# Design review: a minibinder for a Paracoccaceae thioesterase

The target is a thioesterase from a Paracoccaceae bacterium.

Target sequence: MNDASMILDLDAIRHLTGLETMQAIVDGSLPPAPIATTMNFWMVSVGDGEAVFEGAPGPAFRNPTGAIHGGWYGAIMDSVLGVAVHTKMGAGQAYTTLEYKVNITRAIPVGMQVRAIGTTSHVGRSTAVAEAKLIGVEDGRLYATASTTCMVFAPNP

Starting binder sequence: SKLSPAEKKFVKDNPQIFQILNAHGAKDKAEAERVLRDHAERHGLITDEQLERGASLAEKYLAQQ

Predicted starting complex, target first:
């Protein structure tokens, strides 16, 4: 029986910057977060304070009325916001989400491919802020906006 | 053996497929097909062409990771 997912070996990667770690996920030398494959979204690219995910919510992610559940938007948007912040972290430097907010502006049709684009707007010694938009890949329309505030920790010696 | 330039482009153009393979692993083409098909049945959005080409490259791709 195959393990359905792997988590990062923190000891093996502590020498990598956050950007190097995220780029390794894009390149395939490190596994994606388990939530991503479970919910059908994936990291497309990263840069300095930037991240792009794509995804397509299938029928399993519907709410009782048949619309895509707000939690699916939340998962991909939290992921793109967090990865954008992560790219700004130094080797061994941790961060954690304090809050994020998603504004759903349009219902995603079941199975439609969307793109989440996240960028940092502030990265200081103790806090980071990022913003993101969710766009339809084929139609270019806005489906959500989001923002996050993260706590940043000093690297351990 | 290494991936050809065309195979590398397919990997780059299909991150969903190869991130699924990275997460689950596969020892051979048959296992890769099962992994990708199971995902497609749950979520959709994997074409038969993506499934076949991804599964065919799985061993070579995973060996280089």
């Amino acid at each position: 029986m195959n393990d359905a997912s792997m988590i990062l070996d923190l000891d093996a990667i502590r020498h990598l910057t956050g950007l190097e770690t995220m780029q390794a996920i894009v390149d395939g030398s490190l596994p994606p977060a388990p939530i991503a494959t479970t919910m059908n979204f994936w990291m497309v690219s990263v840069g300095d304070g930037e991240a792009v995910f794509e995804g397509a919510p299938g029928p399993a992610f519907r709410n009782p009325t048949g619309a895509i559940h707000g939690g699916w938007y939340g998962a991909i948007m939290d992921s793109v916001l967090g990865v954008a912040v992560h790219t700004k972290m130094g080797a061994g430097q941790a961060y954690t989400t304090l809050e994020y907010k998603v504004n759903i502006t349009r219902a995603i049709p079941v199975g439609m491919q969307v793109r989440a684009i996240g960028t940092t707007s502030h990265v200081g010694r103790s806090t980071a802020v990022a913003e993101a938009k969710l766009i339809g890949v084929e139609d270019g329309r806005l489906y959500a906006t989001a923002s996050t505030t993260c706590m940043v920790f000093a690297p351990n010696p | 053996s290494k991936l050809s330039p065309a195979e590398k482009k397919f990997v780059k153009d299909n991150p969903q497929i190869f991130q699924i393979l990275n997460a689950h692993g596969a020892k051979d083409k048959a296992e890769a097909e099962r992994v990708l098909r199971d995902h497609a049945e749950r979520h959709g959005l994997i074409t038969d062409e993506q499934l076949e080409r991804g599964a065919s490259l799985a061993e070579k791709y995973l060996a280089q990771q």

All structures and binding outcomes here are predictions from modeled complexes, not measurements.

## Round 1: Q19D, L45E

Q19D in the binder's helix 2 and L45E in a loop each introduced an acid. The starting design, the initial baseline, had no reliably modeled position on the target, so neither old residue had assignable contacts. The predicted call was worse. The variant was just as hard to place, leaving no contacts to explain the loss, and it was dropped.

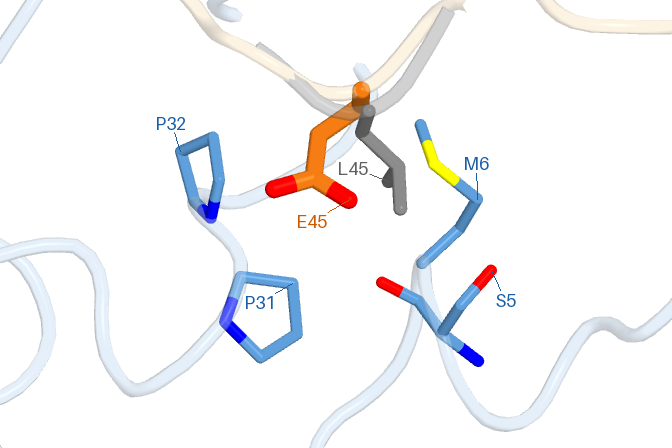
L45E is shown near target S5, M6, P31 and P32 with the old binder laid onto the new pose, the old side chain in gray, the new one in orange and target residues in blue. Each close-up shows one of several predicted models, with close polar atoms joined by dashes; the text follows the consensus of the predictions, so the two can differ.

## Round 2: Q16E, A23L

Q16E added a charge to helix 2 and A23L added bulk, with the old residues' partners still unknown. Checked in silico, the pair looked like a downgrade. Again no dependable complex emerged to suggest a reason, and the starting design remained the baseline.

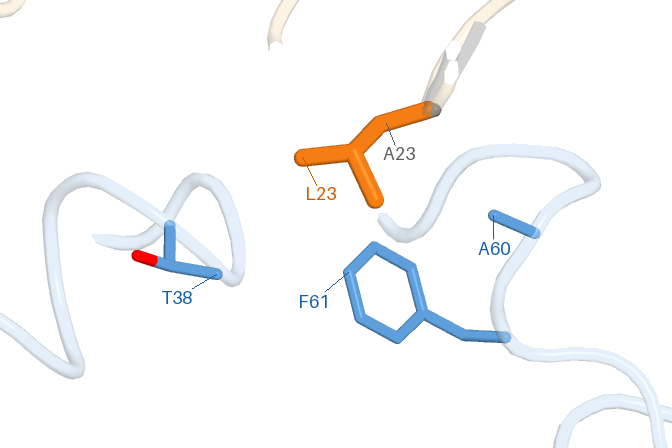
A23L is shown with target T38, A60 and F61, the old binder laid onto the new pose.

## Round 3: N22T

N22T replaced an asparagine in helix 2, also without defined contacts, with a compact, branched alcohol. The variant was predicted to be affinity-enhancing and became the baseline.

The binder now had a credible position, with T22 hydrogen bonding to the backbone of target G28 and resting against target P31. Threonine probably suited this loop because it offers a hydroxyl for the backbone and a methyl group for the proline ring within a short reach.

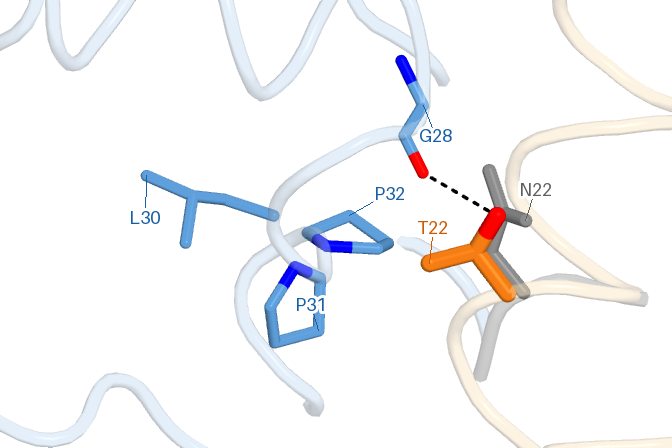
N22T is shown with target G28, L30, P31 and P32.

## Round 4: H24F, H39Y

Binder H24, in helix 2, had grazed target N2 and S5, while H39, in helix 3, had lain against target N40 and hydrogen bonded to it. When binding was examined for H24F with H39Y, the predicted result was parity with the baseline.

F24 covered target M1 through A4. Y39 kept the N40 interactions and also reached target T37, bonding to its backbone. However, binder A23 lost a backbone hydrogen bond with target M6, and binder L45 came away from target W42. These losses may have offset the gains, and the pair was not kept.

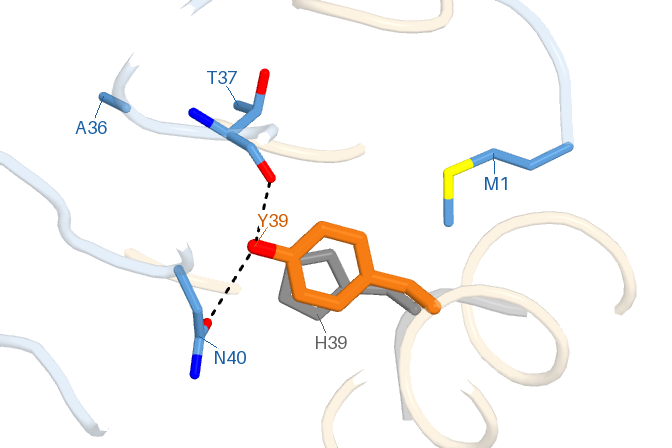
H39Y is shown with target M1, A36, T37 and N40.

## Round 5: H24F, Y61F

H24F again replaced the histidine that brushed target N2 and S5. Y61F, in helix 4, removed the hydroxyl from a tyrosine that had bonded to the backbone of target D27 and leaned on target G28. The model rated this variant as likely a far better binder, and it became the baseline.

F24 lay across target N2, D3 and A4, while binder F61 stayed on G28 without the hydrogen bond. Binder Q19 gained bonds to the backbone of target I25 and V26, although binder Q65 left G28. Helix 2 may have settled into a better fit. The contrast with round 4 suggested that context mattered, but neither mutation was tested alone.

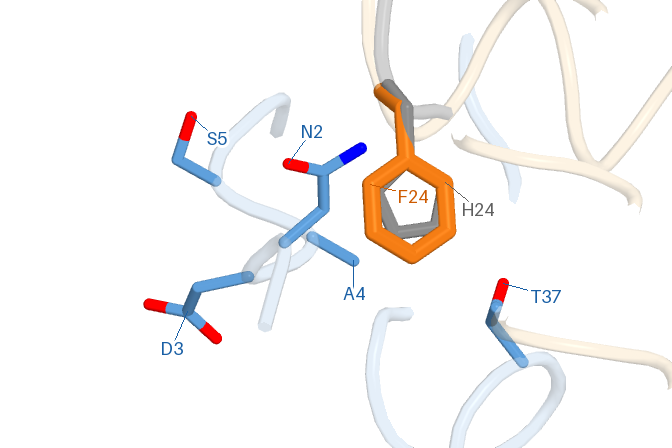
H24F is shown with target N2, D3, A4, S5 and T37.

## Round 6: T22L, F24I, D38E

Binder T22 had bonded to the target's G28 backbone and touched G28, L30 and P31. F24 had covered target N2 to A4, and D38, in helix 3, had only skimmed target M1. Placed in the baseline, T22L, F24I and D38E shifted predicted binding very unfavorably.

The complex could no longer be modeled reliably, and the variant was discarded. Losing the threonine hydroxyl or the flat aromatic ring could each have hurt, but their effects could not be separated from each other or from D38E.

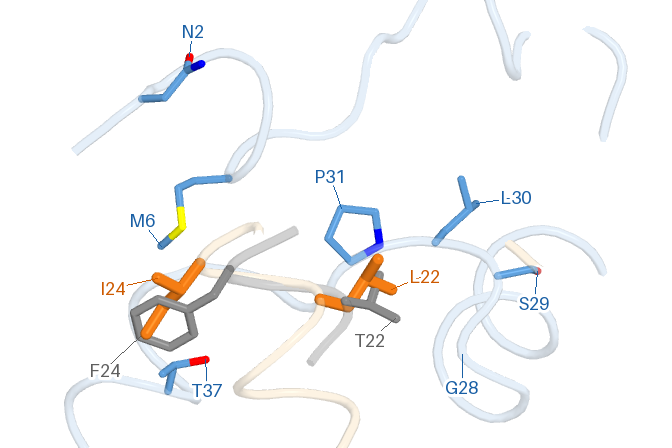
T22L and F24I are shown with target N2, M6, G28, S29, L30, P31 and T37.

## Round 7: Q19E, F61V

Q19E replaced the binder glutamine that bonded to the backbone of target I25, V26 and M43. F61V shrank the binder residue resting on target G28. The computed call was far worse, so the baseline stood.

No trustworthy binding mode remained. Glutamate resembles glutamine in shape but cannot normally donate hydrogen bonds to backbone carbonyls, and valine may have been too short to reach G28. Either could have contributed.

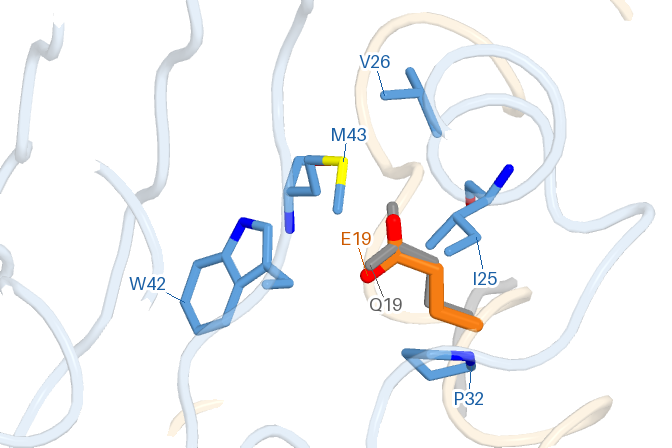
Q19E is shown with target I25, V26, P32, W42 and M43, the variant laid onto the earlier design's pose.

## Round 8: R42Y

R42Y put an aromatic ring into helix 3, where the binder's arginine had made only glancing contact with target M1. In silico, it looked like a major downgrade and was set aside.

The binder lost its defined placement. The loss belonged to this single mutation, yet so faint a contact did not explain it. Tyrosine may have fitted poorly there.

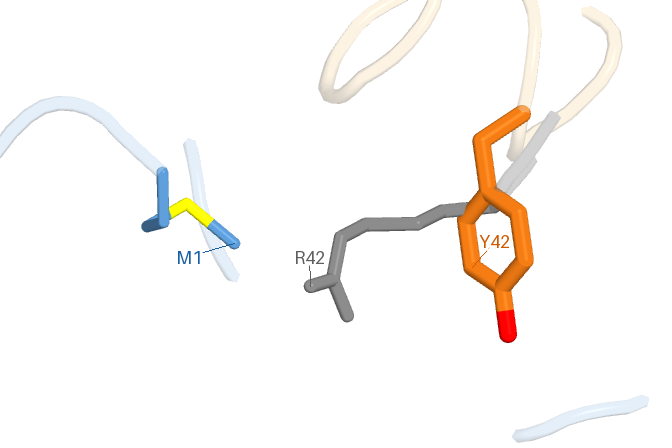
R42Y is shown with target M1.

## Round 9: Q16P, Q19V

Binder Q16 had hydrogen bonded to target N40 and rested on target W42, and Q19 had bonded to the backbone of target I25, V26 and M43. The Q16P, Q19V variant was predicted to be strongly affinity-lowering and was not kept.

Its position on the target became uncertain. Both side-chain amides were gone, and proline may also have distorted helix 2.

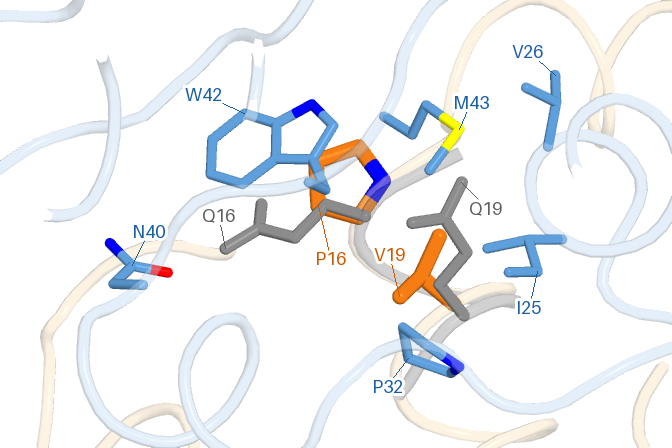
Q19V and Q16P are shown with target I25, V26, P32, N40, W42 and M43, the variant laid onto the earlier design's pose.

## Round 10: P5A, H39Y, L45F

Binder P5, in helix 1, had no lasting contact with the target. H39 now only brushed target T37 and N40, and the loop residue L45 sat against target W42 and A56. For P5A, H39Y and L45F together, modeled binding showed a gain, and the variant became the baseline.

A5 remained off the interface. Y39 contacted target M1, T37 and N40, with hydrogen bonds to N40 and the T37 backbone. F45 kept W42 and A56 and extended to target Q113. The larger rings plausibly filled this surface better, and unlike in round 4, Y39 coexisted with contact between position 45 and W42. No single mutation could be credited.

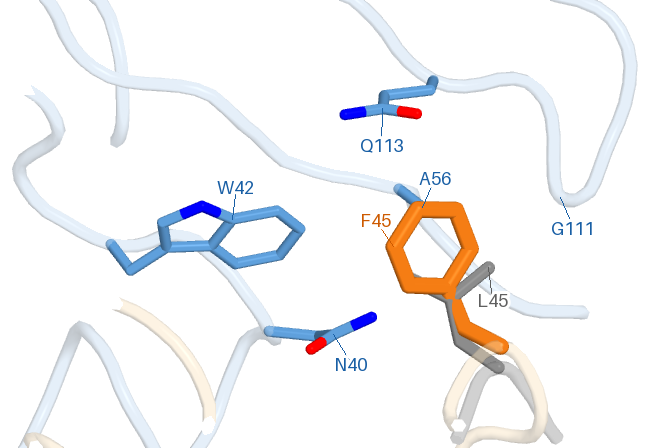
L45F is shown with target N40, W42, A56, G111 and Q113.

## Round 11: T22V, A23V

T22V and A23V changed neighbors in helix 2. T22 had bonded to the target's G28 backbone and touched G28 and P31, while A23 had sat against target P32. This variant was likely a far poorer binder, by prediction, and was dropped.

The model found no convincing arrangement for it. Valine has threonine's shape without its hydroxyl, so the result fitted a need for that hydrogen bond, as did round 6. Crowding of P32 by V23 was also possible.

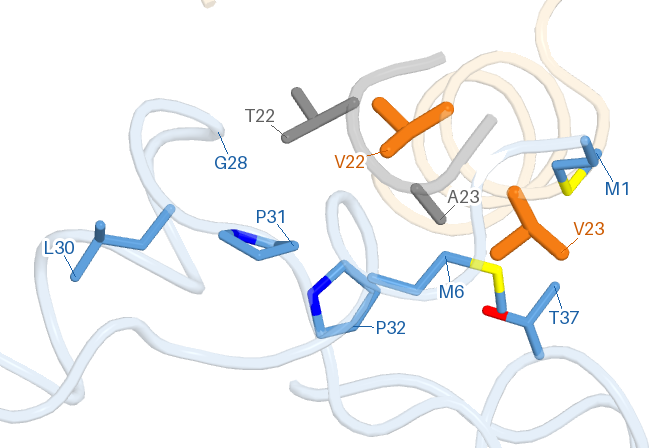
A23V and T22V are shown with target M1, M6, G28, L30, P31, P32 and T37.

## Round 12: A5P, I20V, R42Q

Binder A5 and I20, the latter in helix 2, had no persistent target contacts, whereas R42 now lay against target M1. Introducing A5P, I20V and R42Q left predicted binding about where it was, and the baseline was retained.

P5 stayed clear of the target, V20 grazed target T37, and Q42 traded M1 for a light touch on target T38. Binder H43 gained a bond to the T37 backbone. These small exchanges may have balanced out, and arginine appeared dispensable at position 42 in this combination.

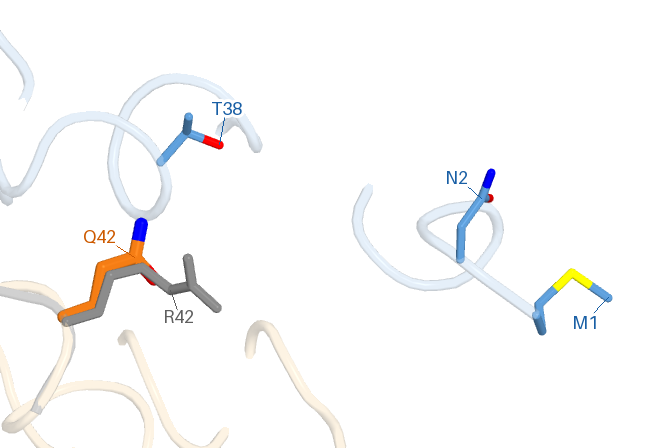
R42Q is shown with target M1, N2 and T38.

## Round 13: F18P, I20V, A40K

Binder F18, in helix 2, had skimmed target G28, while I20 and the helix 3 residue A40 had no regular partner on the target. For F18P, I20V and A40K, the predicted call was no real difference, so none was carried forward.

P18 brushed target D27 and G28, V20 brushed target T37, and K40 made no lasting contact. Binder F24 gained target S5, and H43 gained a bond to the T37 backbone as Y39 lost its own. Binder P15 left target W42. Gains and losses seemed to cancel.

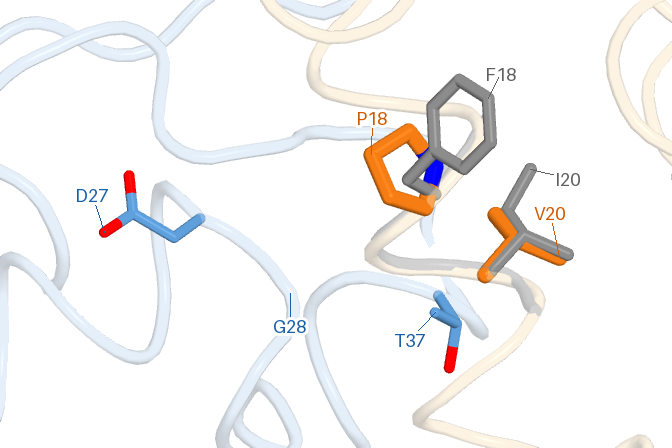
F18P and I20V are shown with target D27, G28 and T37.

## Round 14: F18P, I20V, R42Q

This round recombined F18P, I20V and R42Q. In the baseline, F18 had grazed target G28, I20 had no consistent partner, and R42 had rested on target M1. Checked computationally, the trio looked like a severe downgrade and was discarded.

P18 and V20 made the same faint contacts as in round 13, and Q42 stayed on M1. Binder P15 gained target V44, but Q19 lost its bond to the target's I25 backbone, and F45 lost target W42 and Q113. The damage may therefore have been indirect. Each mutation had appeared in a neutral variant, so tolerance did not transfer between combinations.

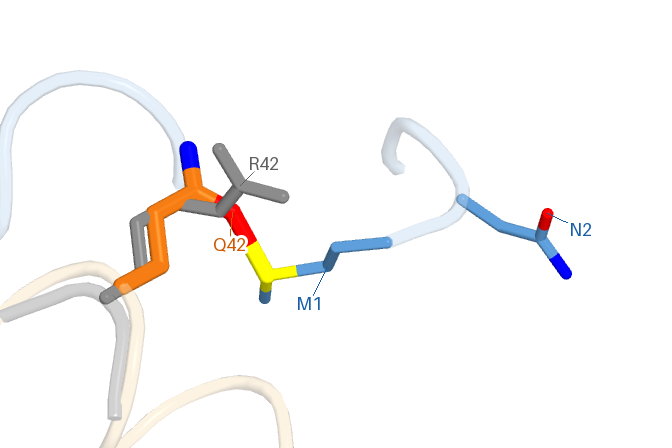
R42Q is shown with target M1 and N2.

## Round 15: Q19P, F24R

Binder Q19 had bonded to the backbone of target I25, V26 and M43 and touched target P32, while F24 had covered target M1, D3 and A4. Q19P with F24R was classed by the model as sharply affinity-lowering, and the baseline held.

The binder could not be placed with any certainty. Proline removed the amide and may have bent the helix, while arginine, despite the nearby acidic D3, may have been a poor substitute for a flat ring.

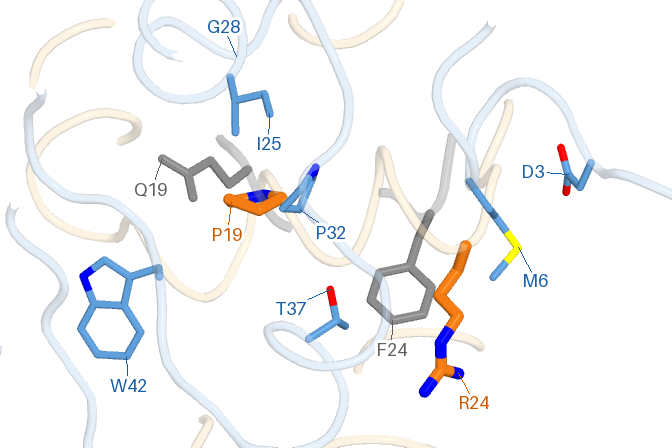
Q19P and F24R are shown with target D3, M6, I25, G28, P32, T37 and W42.

## Round 16: Q16L, H43K

Binder Q16 had bonded to target N40 and leaned on target W42. H43, in helix 3, had nestled against target N40 and target F61. With Q16L and H43K, computed binding showed a large loss, and the pair was not kept.

No well-defined complex remained. Leucine could not supply the hydrogen bond, and lysine replaced a compact ring with a flexible, charged chain, so either change may have disrupted the patch around N40.

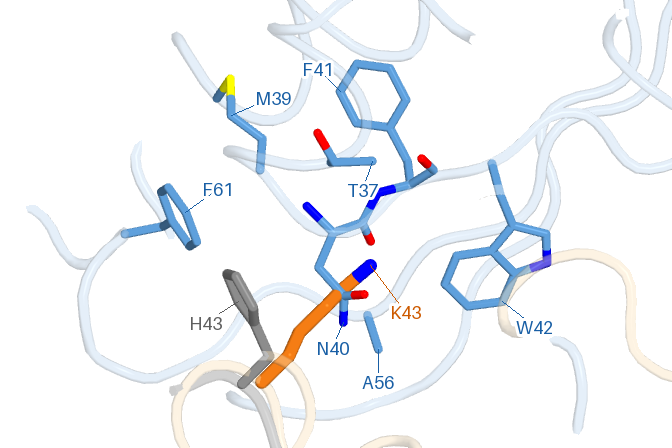
H43K is shown with target T37, M39, N40, F41, W42, A56 and F61, the variant laid onto the earlier design's pose.

## Round 17: Q16T, F18L, F61L

Binder Q16 had engaged target N40 and W42, F18 had brushed target G28, and binder F61 had lain over target D27 and G28. The Q16T, F18L, F61L variant was expected to bind far more poorly than the baseline and was dropped.

Its placement was again unresolved. Threonine may have been too short to reach N40, and leucine may have covered the G28 region less well than phenylalanine, though neither effect was isolated.

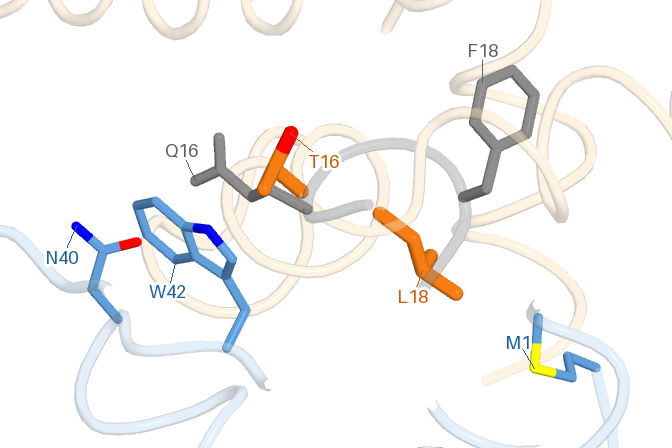
Q16T and F18L are shown with target M1, N40 and W42.

## The resulting design

The best design came from round 10 and carried P5A, N22T, H24F, H39Y, L45F and Y61F. It had a confidently modeled interface and was predicted to bind far better than the start.

Final binder sequence: SKLSAAEKKFVKDNPQIFQILTAFGAKDKAEAERVLRDYAERHGFITDEQLERGASLAEKFLAQQ

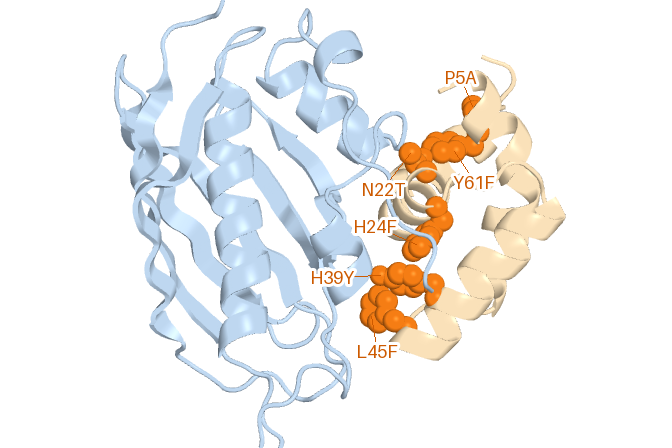
The whole final complex is shown with the target in pale blue, the binder in pale orange and side chains that differ from the start as orange spheres.

## What this target wants

The predictions favored precise polar contacts along the binder's helix 2. These were threonine at 22 for the target's G28 backbone, glutamine at 19 for its I25, V26 and M43 backbone, and glutamine at 16 for its N40 and W42. Only T22 was shown to help on its own. Every variant that replaced either glutamine fared worse, though always alongside other mutations. Binder P15 and the small A23 rested on target W42 and P32, respectively.

Around this core, the models favored rings. Binder F24 covered the target's N-terminus, Y39 reached T37 and N40, H43 met N40 and the target's F61, F45 met W42, A56 and Q113, and the binder's F61 lay over D27 and G28.

The predictions argued against removing the hydroxyl at 22 or the amides at 16 and 19, enlarging A23, replacing the rings at 24, 43 and 61 with aliphatic or charged side chains, and placing tyrosine at 42. Binder positions 5 and 40 looked more permissive, but mutations tolerated in one combination needed checking again in another.